User: The target is a PIN domain nuclease from a Pseudomonadota toxin-antitoxin system.

Target sequence: MPGLLLLDTHILLWAAGQPERLGRRALDLIKDTRNTPAFSVVSLWEVAIKLGLGRADFRAPDPRVLRRAWLDRGYREIPILSEHAIAVLRLPHLHGDPFDRMLIAQAEVEGATLVTADAAIARYPGPILHL

Starting minibinder: MSIREKFFEFAEKYFPPESVVVLRKFAEENPEKFEEYLEEFAEADKIEDPLEQQYAGVKILTEILLDYLRSN

This is the structural model for those sequences.
């Protein structure tokens, strides 16, 4: 069965602008035709918020450009649904980042493996691939 | 402003500083191939719609970064 890989926001941004940060393992996973890479609308929302804050240390293209780039690569778009938001209640209280917690909940509900380089996310139960 | 200057201004605006370092290394190490990409960027620079222009530029710069990774 092809594996649905939900990529966290940092992985998605690295794929678009810092592919060396992904490493060979992550690139091979994303390129493997047995896997279906996916992005969540949550990641577009997170980028939009960070760009709107005007932080000098955050650089990314417009979320509309990012979405188009990811879709052109064949990534599946996962919308935010009520059952994703509600599933957050089942997560242990390991950290406070709401974008991360939504991604973890979405991965659980959708039966996806969440791909991350973030040690805080990797502490959660569930199918999480820590790079 | 030259097309080369526009290219790096674009990179600095939309890509992390680490990526800009890689783009400069690619240009230094692969001048003929970089010139080919710069010609593509010059065509992208002519696009009037700002989002289409940005998309075309992001696509070119991302391809250079991937090219560099495959070579190194």
């Amino acid at each position: 069965m092809p594996g649905l890989l939900l990529l966290d926001t940092h992985i998605l941004l690295w794929a678009a602008g810092q592919p060396e940060r992904l490493g060979r393992r992550a690139l091979d996973l994303i390129k493997d035709t047995r896997n279906t890479p996916a992005f969540s609308v949550v990641s577009l929302w997170e980028v939009a918020i960070k760009l709107g804050l005007g932080r000098a240390d955050f650089r990314a293209p417009d979320p509309r450009v990012l979405r188009r780039a990811w879709l052109d690569r064949g990534y599946r778009e996962i919308p935010i649904l009520s059952e994703h938001a509600i599933a957050v209640l089942r997560l242990p209280h390991l950290h406070g980042d709401p974008f991360d917690r939504m991604l973890i909940a979405q991965a659980e509900v959708e039966g996806a493996t969440l791909v991350t380089a973030d040690a805080a996310i990797a502490r959660y139960p569930g199918p999480i691939l820590h790079l | 402003m030259s097309i080369r200057e526009k290219f790096f201004e674009f990179a600095e605006k939309y890509f992390p500083p680490e990526s800009v370092v890689v783009l400069r290394k690619f240009a230094e190490e692969n001048p003929e191939k970089f010139e080919e990409y710069l010609e593509e960027f010059a065509e992208a620079d002519k696009i009037e719609d700002p989002l289409e222009q940005q998309y075309a530029g992001v696509k070119i710069l991302t391809e250079i970064l991937l090219d560099y990774l495959r070579s190194n």

Advisor: All structures and outcomes here come from computation rather than measurement.

User: What does T62S do in the binder's fourth helix?

Advisor: The modelled interaction gets much stronger, and this candidate becomes the running best. Serine keeps threonine's hydrogen bond to the backbone of target Ala16 and also nestles against that residue. Dropping the methyl group probably allows a closer fit.

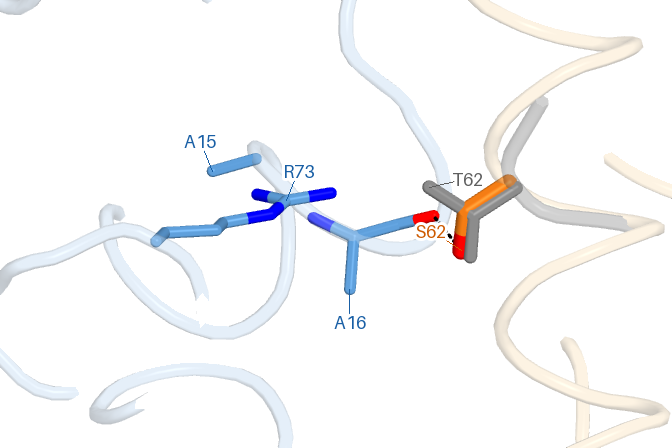
T62S beside target Ala15, Ala16 and Arg73, with the old side chain gray, the new one orange and target residues blue. Dashes in these pictures mark polar contacts in a single prediction; a bond that most other predictions lack is treated as absent in the text.

User: What about adding F15L+Q54I+L69Q?

Advisor: Computed binding goes down sharply, so the running best stands. Binder Phe15 originally contacts target Gly17, Gln54 hydrogen-bonds to the backbone of target Asp62, and Leu69 rests on target Pro19 and Glu20. The altered binder cannot be placed reliably, and no single substitution can be blamed.

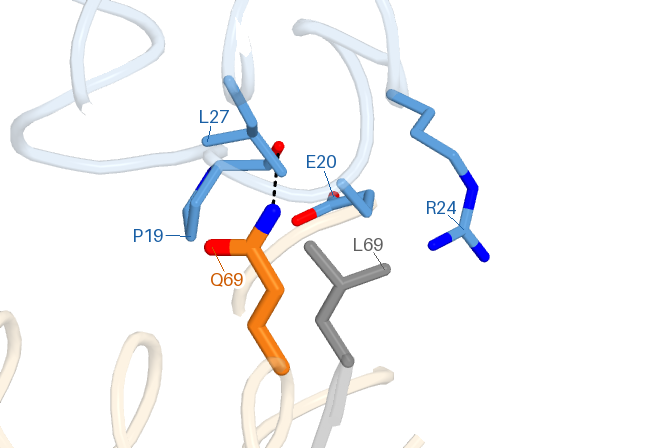
L69Q with target Pro19, Glu20, Arg24 and Leu27.

User: And Q54E alone, in the fourth helix?

Advisor: It is predicted to be strongly deleterious and is dropped. Glutamate keeps the bond to target Asp62's backbone and the contact with target Val65, but leaves target Pro61. Binder Leu69 meanwhile reaches target Leu27. A negative charge beside an aspartate is plausibly less welcome than a neutral amide.

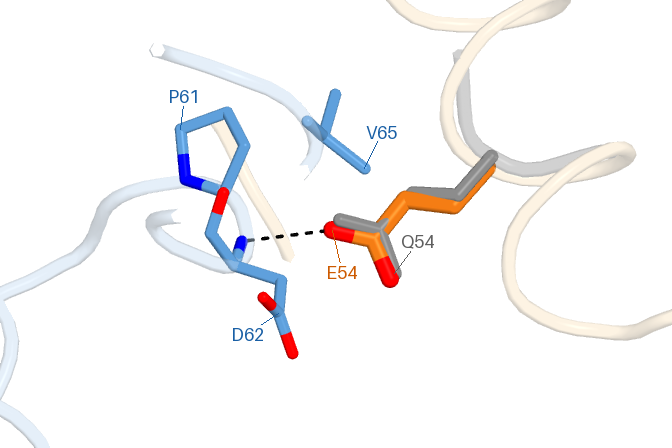
Q54E with target Pro61, Asp62 and Val65.

User: How does L51I fare, earlier in that helix?

Advisor: This candidate is expected to be a much weaker binder and is set aside. Both side chains lie against target Asp62 and Arg64, so the contacts do not explain the loss. Isoleucine branches nearer the backbone, which may suit this helical position poorly.

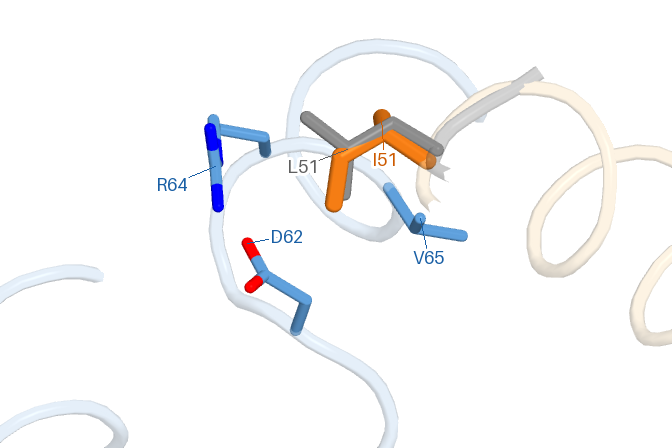
L51I with target Asp62, Arg64 and Val65.

User: What happens with L51E+V58I+L65F?

Advisor: The modelled interaction gets far weaker, and none is kept. In the running best, Leu51 meets target Asp62 and Arg64, Val58 meets target Pro61 and Val65, and Leu65 covers target Gly17 and Pro19. No dependable arrangement emerges afterward, so added charge or crowding are only possible causes.

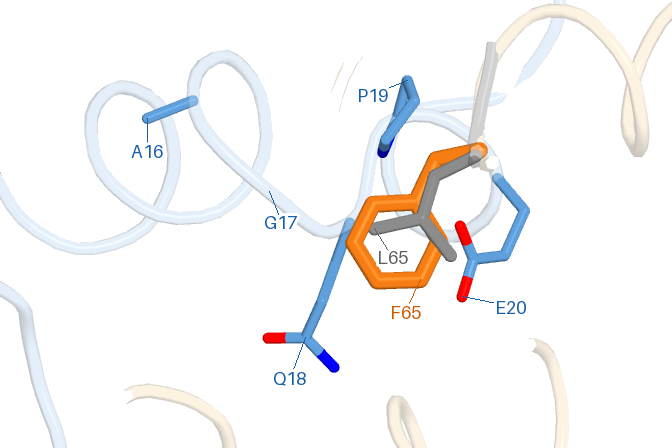
L65F with the target stretch from Ala16 to Glu20.

User: What about Y14M, in the first helix?

Advisor: Computed binding goes down steeply, so tyrosine stays. Methionine retains the contact with target Pro61 and adds a backbone hydrogen bond to target Ala60. However, binder Ser19 switches from target Gly17 to Glu20, while binder Leu65 and Leu69 lose target Gly17 and Pro19, respectively. Those disturbances may outweigh the local gain.

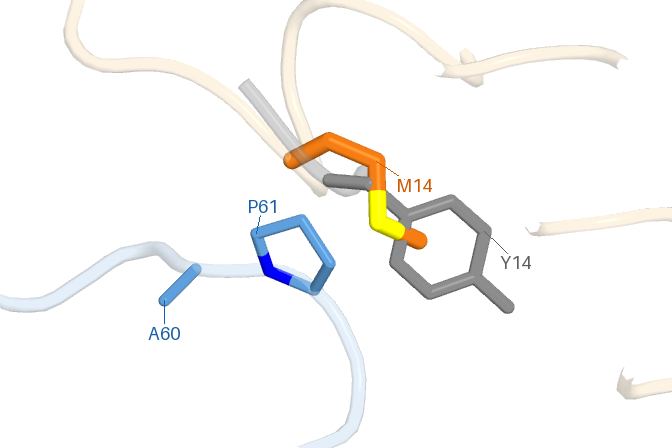
Y14M with target Ala60 and Pro61.

User: And I3V+Y14H+L66W?

Advisor: The combination is predicted to be beneficial, and all three join T62S in the running best. Binder Leu66 touches only target Pro19, whereas tryptophan spreads across target Ala15, Pro19, Leu22 and Leu27 and hydrogen-bonds to Ala15's backbone. Binder position 3 has no lasting contact either way, and His14 only grazes target Pro61 and its neighbors. The large ring covering a nonpolar patch is the likeliest contributor, though this candidate does not isolate it.

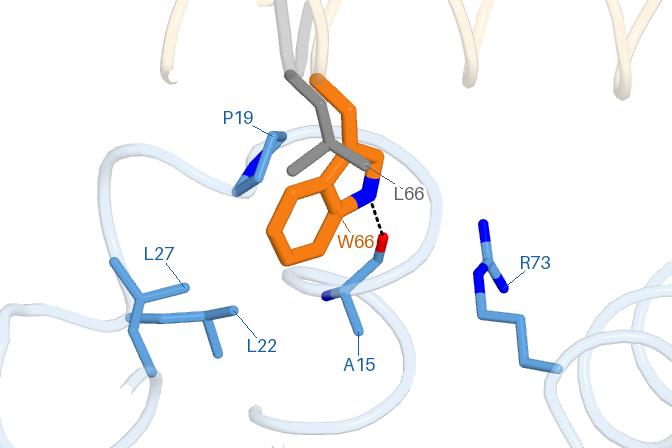
L66W with target Ala15, Pro19, Leu22 and Leu27.

User: What does F15Y+S19H+E52Q do?

Advisor: A much weaker binder is expected, leaving the running best unchanged. Beforehand, binder Phe15 and Ser19 both engage target Gly17, and binder Glu52 forms a salt bridge with target Arg68. The new complex is too uncertain to interpret, though extra bulk or the lost charge could matter.

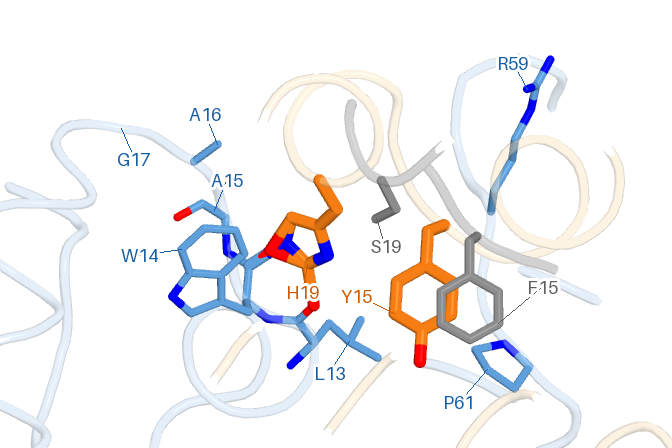
S19H and F15Y with target Leu13 through Gly17, Arg59 and Pro61.

User: How about F15S+S62V+L65S?

Advisor: The set is predicted to be highly deleterious and is discarded. Binder positions 15 and 65 both lose target Gly17 on shrinking to serine. Binder Val62 touches that glycine but lacks the hydrogen bonds Ser62 now makes to target Ala16 and Arg73. Lost packing and lost bonds probably both contribute.

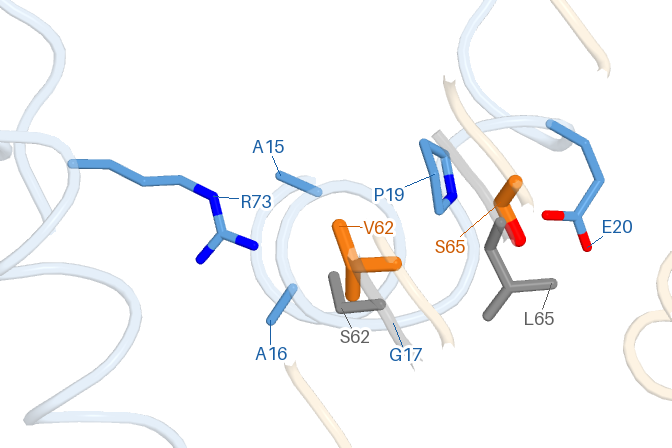
S62V and L65S with target Ala16, Gly17, Pro19 and Arg73.

User: And P16E, in the loop after the first helix?

Advisor: Computed binding goes down, so proline remains. Glutamate preserves the contact with target Gln18 and adds a hydrogen bond to target Arg59's backbone, leaving the decline unexplained by contacts. Proline's rigidity may help shape the loop.

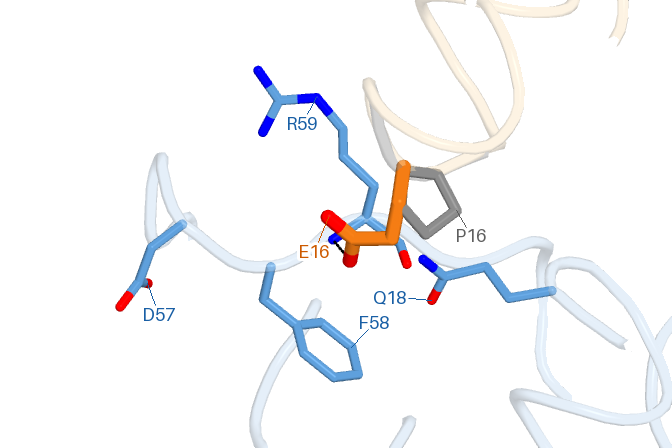
P16E with target Gln18, Asp57, Phe58 and Arg59.

User: What about E18L, in the second helix?

Advisor: The modelled interaction gets weaker, and the substitution is dropped. Either side chain merely brushes target Gln18, so the contacts offer no clear reason.

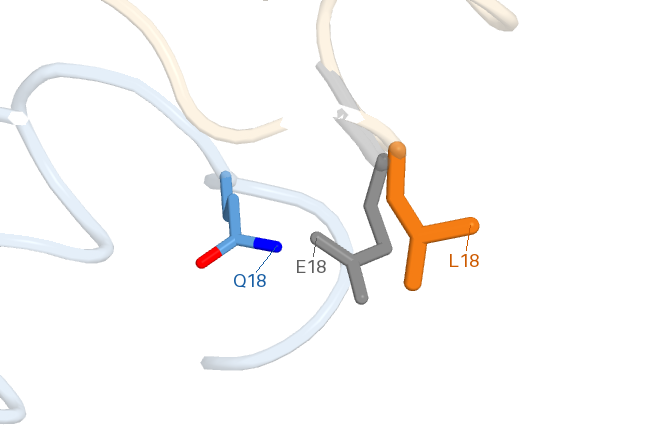
E18L with target Gln18.

User: Does E52D, in the fourth helix, change anything?

Advisor: It is predicted to be neutral, and the running best keeps Glu52. Aspartate also forms the salt bridge with target Arg68, suggesting that this flexible partner accommodates either length of acid.

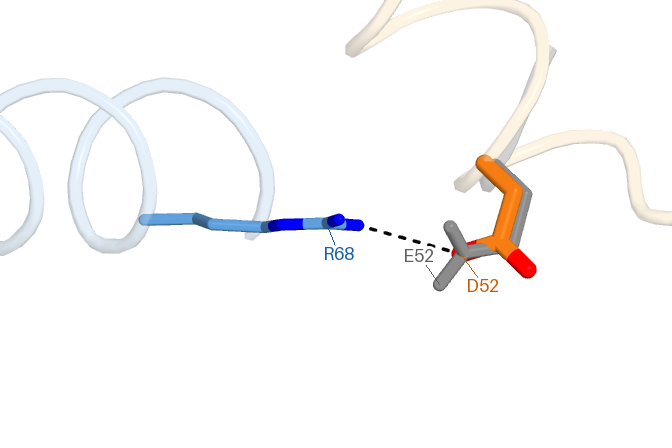
E52D with target Arg68.

User: And L51Y next door?

Advisor: Computed binding holds about level, so leucine stays. Tyrosine keeps target Arg64 and trades target Asp62 for Val65. There seems to be room for a larger side chain that, like leucine, branches away from the backbone.

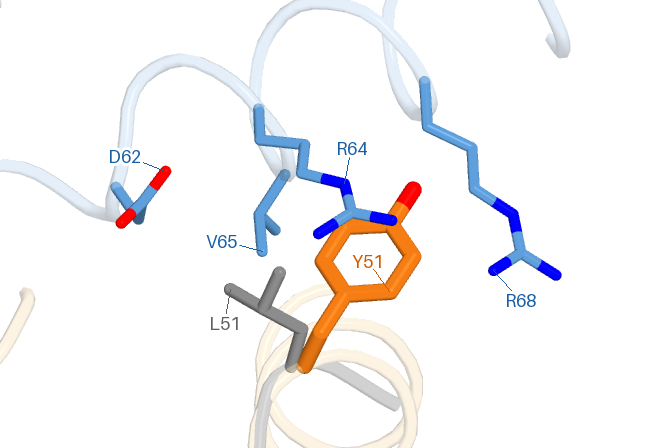
L51Y with target Asp62, Arg64, Val65 and Arg68.

User: What does the reversal W66L show?

Advisor: This candidate is expected to be a weaker binder, so tryptophan is retained. Leucine keeps target Pro19 but gives up target Ala15, Leu22 and Leu27, along with the hydrogen bond. This isolates a predicted benefit from binder Trp66, probably through its broad ring and NH donor.

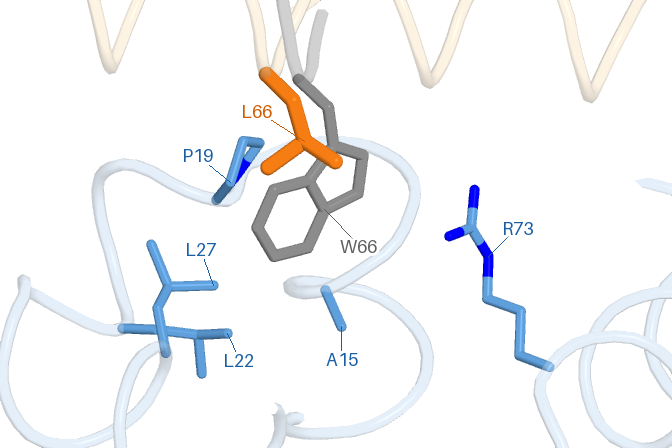
W66L with target Ala15, Pro19, Leu22 and Leu27.

User: How does F15Q+P16Y+L65N fare?

Advisor: The modelled interaction becomes much weaker, and nothing carries forward. Binder Gln15 and Asn65 replace packing against target Gly17 with hydrogen bonds to its backbone, while binder Tyr16 leans on target Arg59. Binder Ser19 moves to target Gln18 and Glu20, and binder Trp66 loses packing with target Ala15 and Leu22. The new polar contacts apparently cannot replace the nonpolar fit.

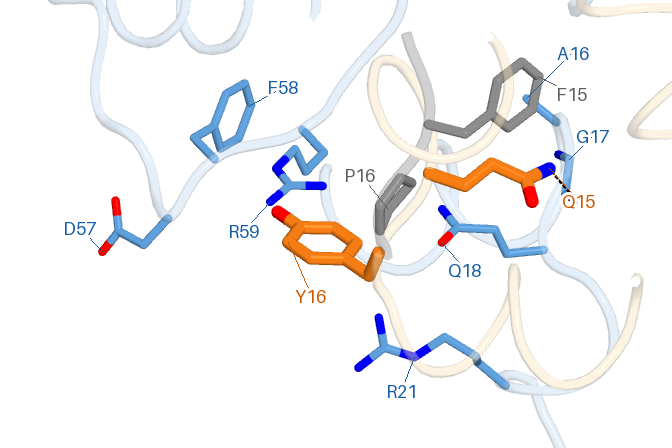
P16Y and F15Q with target Gly17, Gln18 and Arg59.

User: What about Q54F?

Advisor: It is predicted to be severely deleterious, so glutamine stays. Glutamine bonds to target Asp62's backbone and touches target Val65, whereas phenylalanine yields no trustworthy placement. A bulky ring without the amide's hydrogen bonding presumably fits poorly.

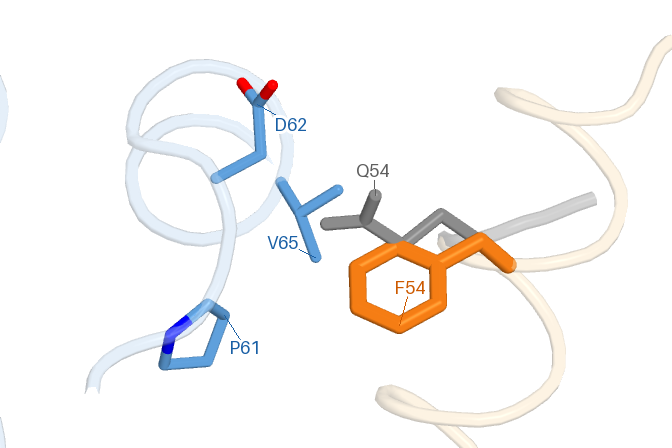
Q54F with target Pro61, Asp62 and Val65.

User: And L51N?

Advisor: Computed binding goes down, and leucine is kept. Asparagine touches and hydrogen-bonds to target Arg64 but loses target Asp62, while binder His14 gains a backbone bond to target Ala60. The greater nonpolar surface of leucine or tyrosine may be worth more than these bonds.

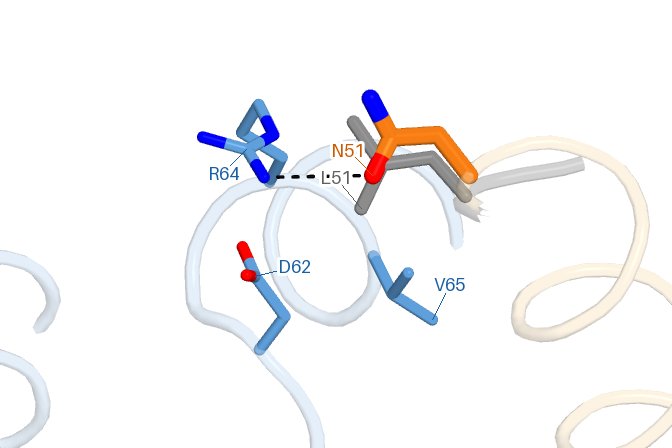
L51N with target Asp62, Arg64 and Val65.

User: What happens with L51T+S62F+L65Y?

Advisor: The candidate is expected to be a far weaker binder and is not adopted. Binder Thr51 only skims target Val65. Binder Phe62 exchanges serine's hydrogen bonds for packing against target Trp14, Ala69, Trp70 and Arg73, and binder Tyr65 also moves to target Trp14. The whole binder shifts, its Phe15, Pro16 and Ser19 leaving target Gly17 and Gln18. The new rings may be too large for the original fit, though the effects cannot be separated.

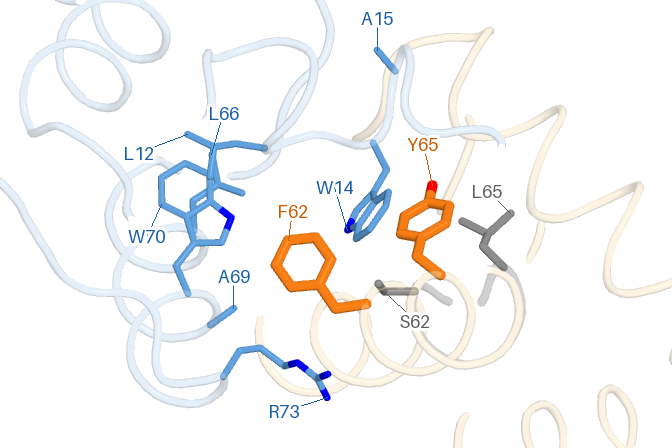
S62F and L65Y with target Trp14, Ala69, Trp70 and Arg73.

User: Which design is best overall?

Advisor: It carries I3V+Y14H+T62S+L66W and is expected to be a much stronger binder than the start, with a confidently modelled interface.

Final sequence: MSVREKFFEFAEKHFPPESVVVLRKFAEENPEKFEEYLEEFAEADKIEDPLEQQYAGVKILSEILWDYLRSN

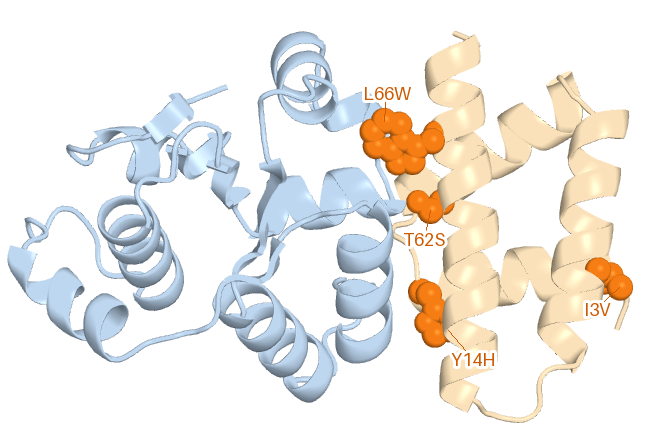
The final complex, with the target pale blue, the binder pale orange and side chains that differ from the start as orange spheres.

User: What does this target want from a binder?

Advisor: The predictions favor an interface carried mainly by the binder's fourth helix. Facing the target's Ala15 to Leu27 stretch, they favor a small hydroxyl side chain at binder position 62 and tryptophan at 66, alongside leucines at 65 and 69. Facing target Pro61 to Arg68, they favor leucine or tyrosine at binder position 51, either acid at 52 and neutral glutamine at 54. Binder Tyr55 and Val58 add packing around target Val65, while binder Phe15, Pro16 and Ser19 hold target Gly17 and Gln18. Of these five, only proline is tested alone.

The predictions disfavor glutamate or phenylalanine at binder position 54, isoleucine or asparagine at 51, methionine at 14, glutamate at 16 and leucine at 18. Combined substitutions also caution against bulk at 62 and polar replacements at 15 and 65, even when new hydrogen bonds appear.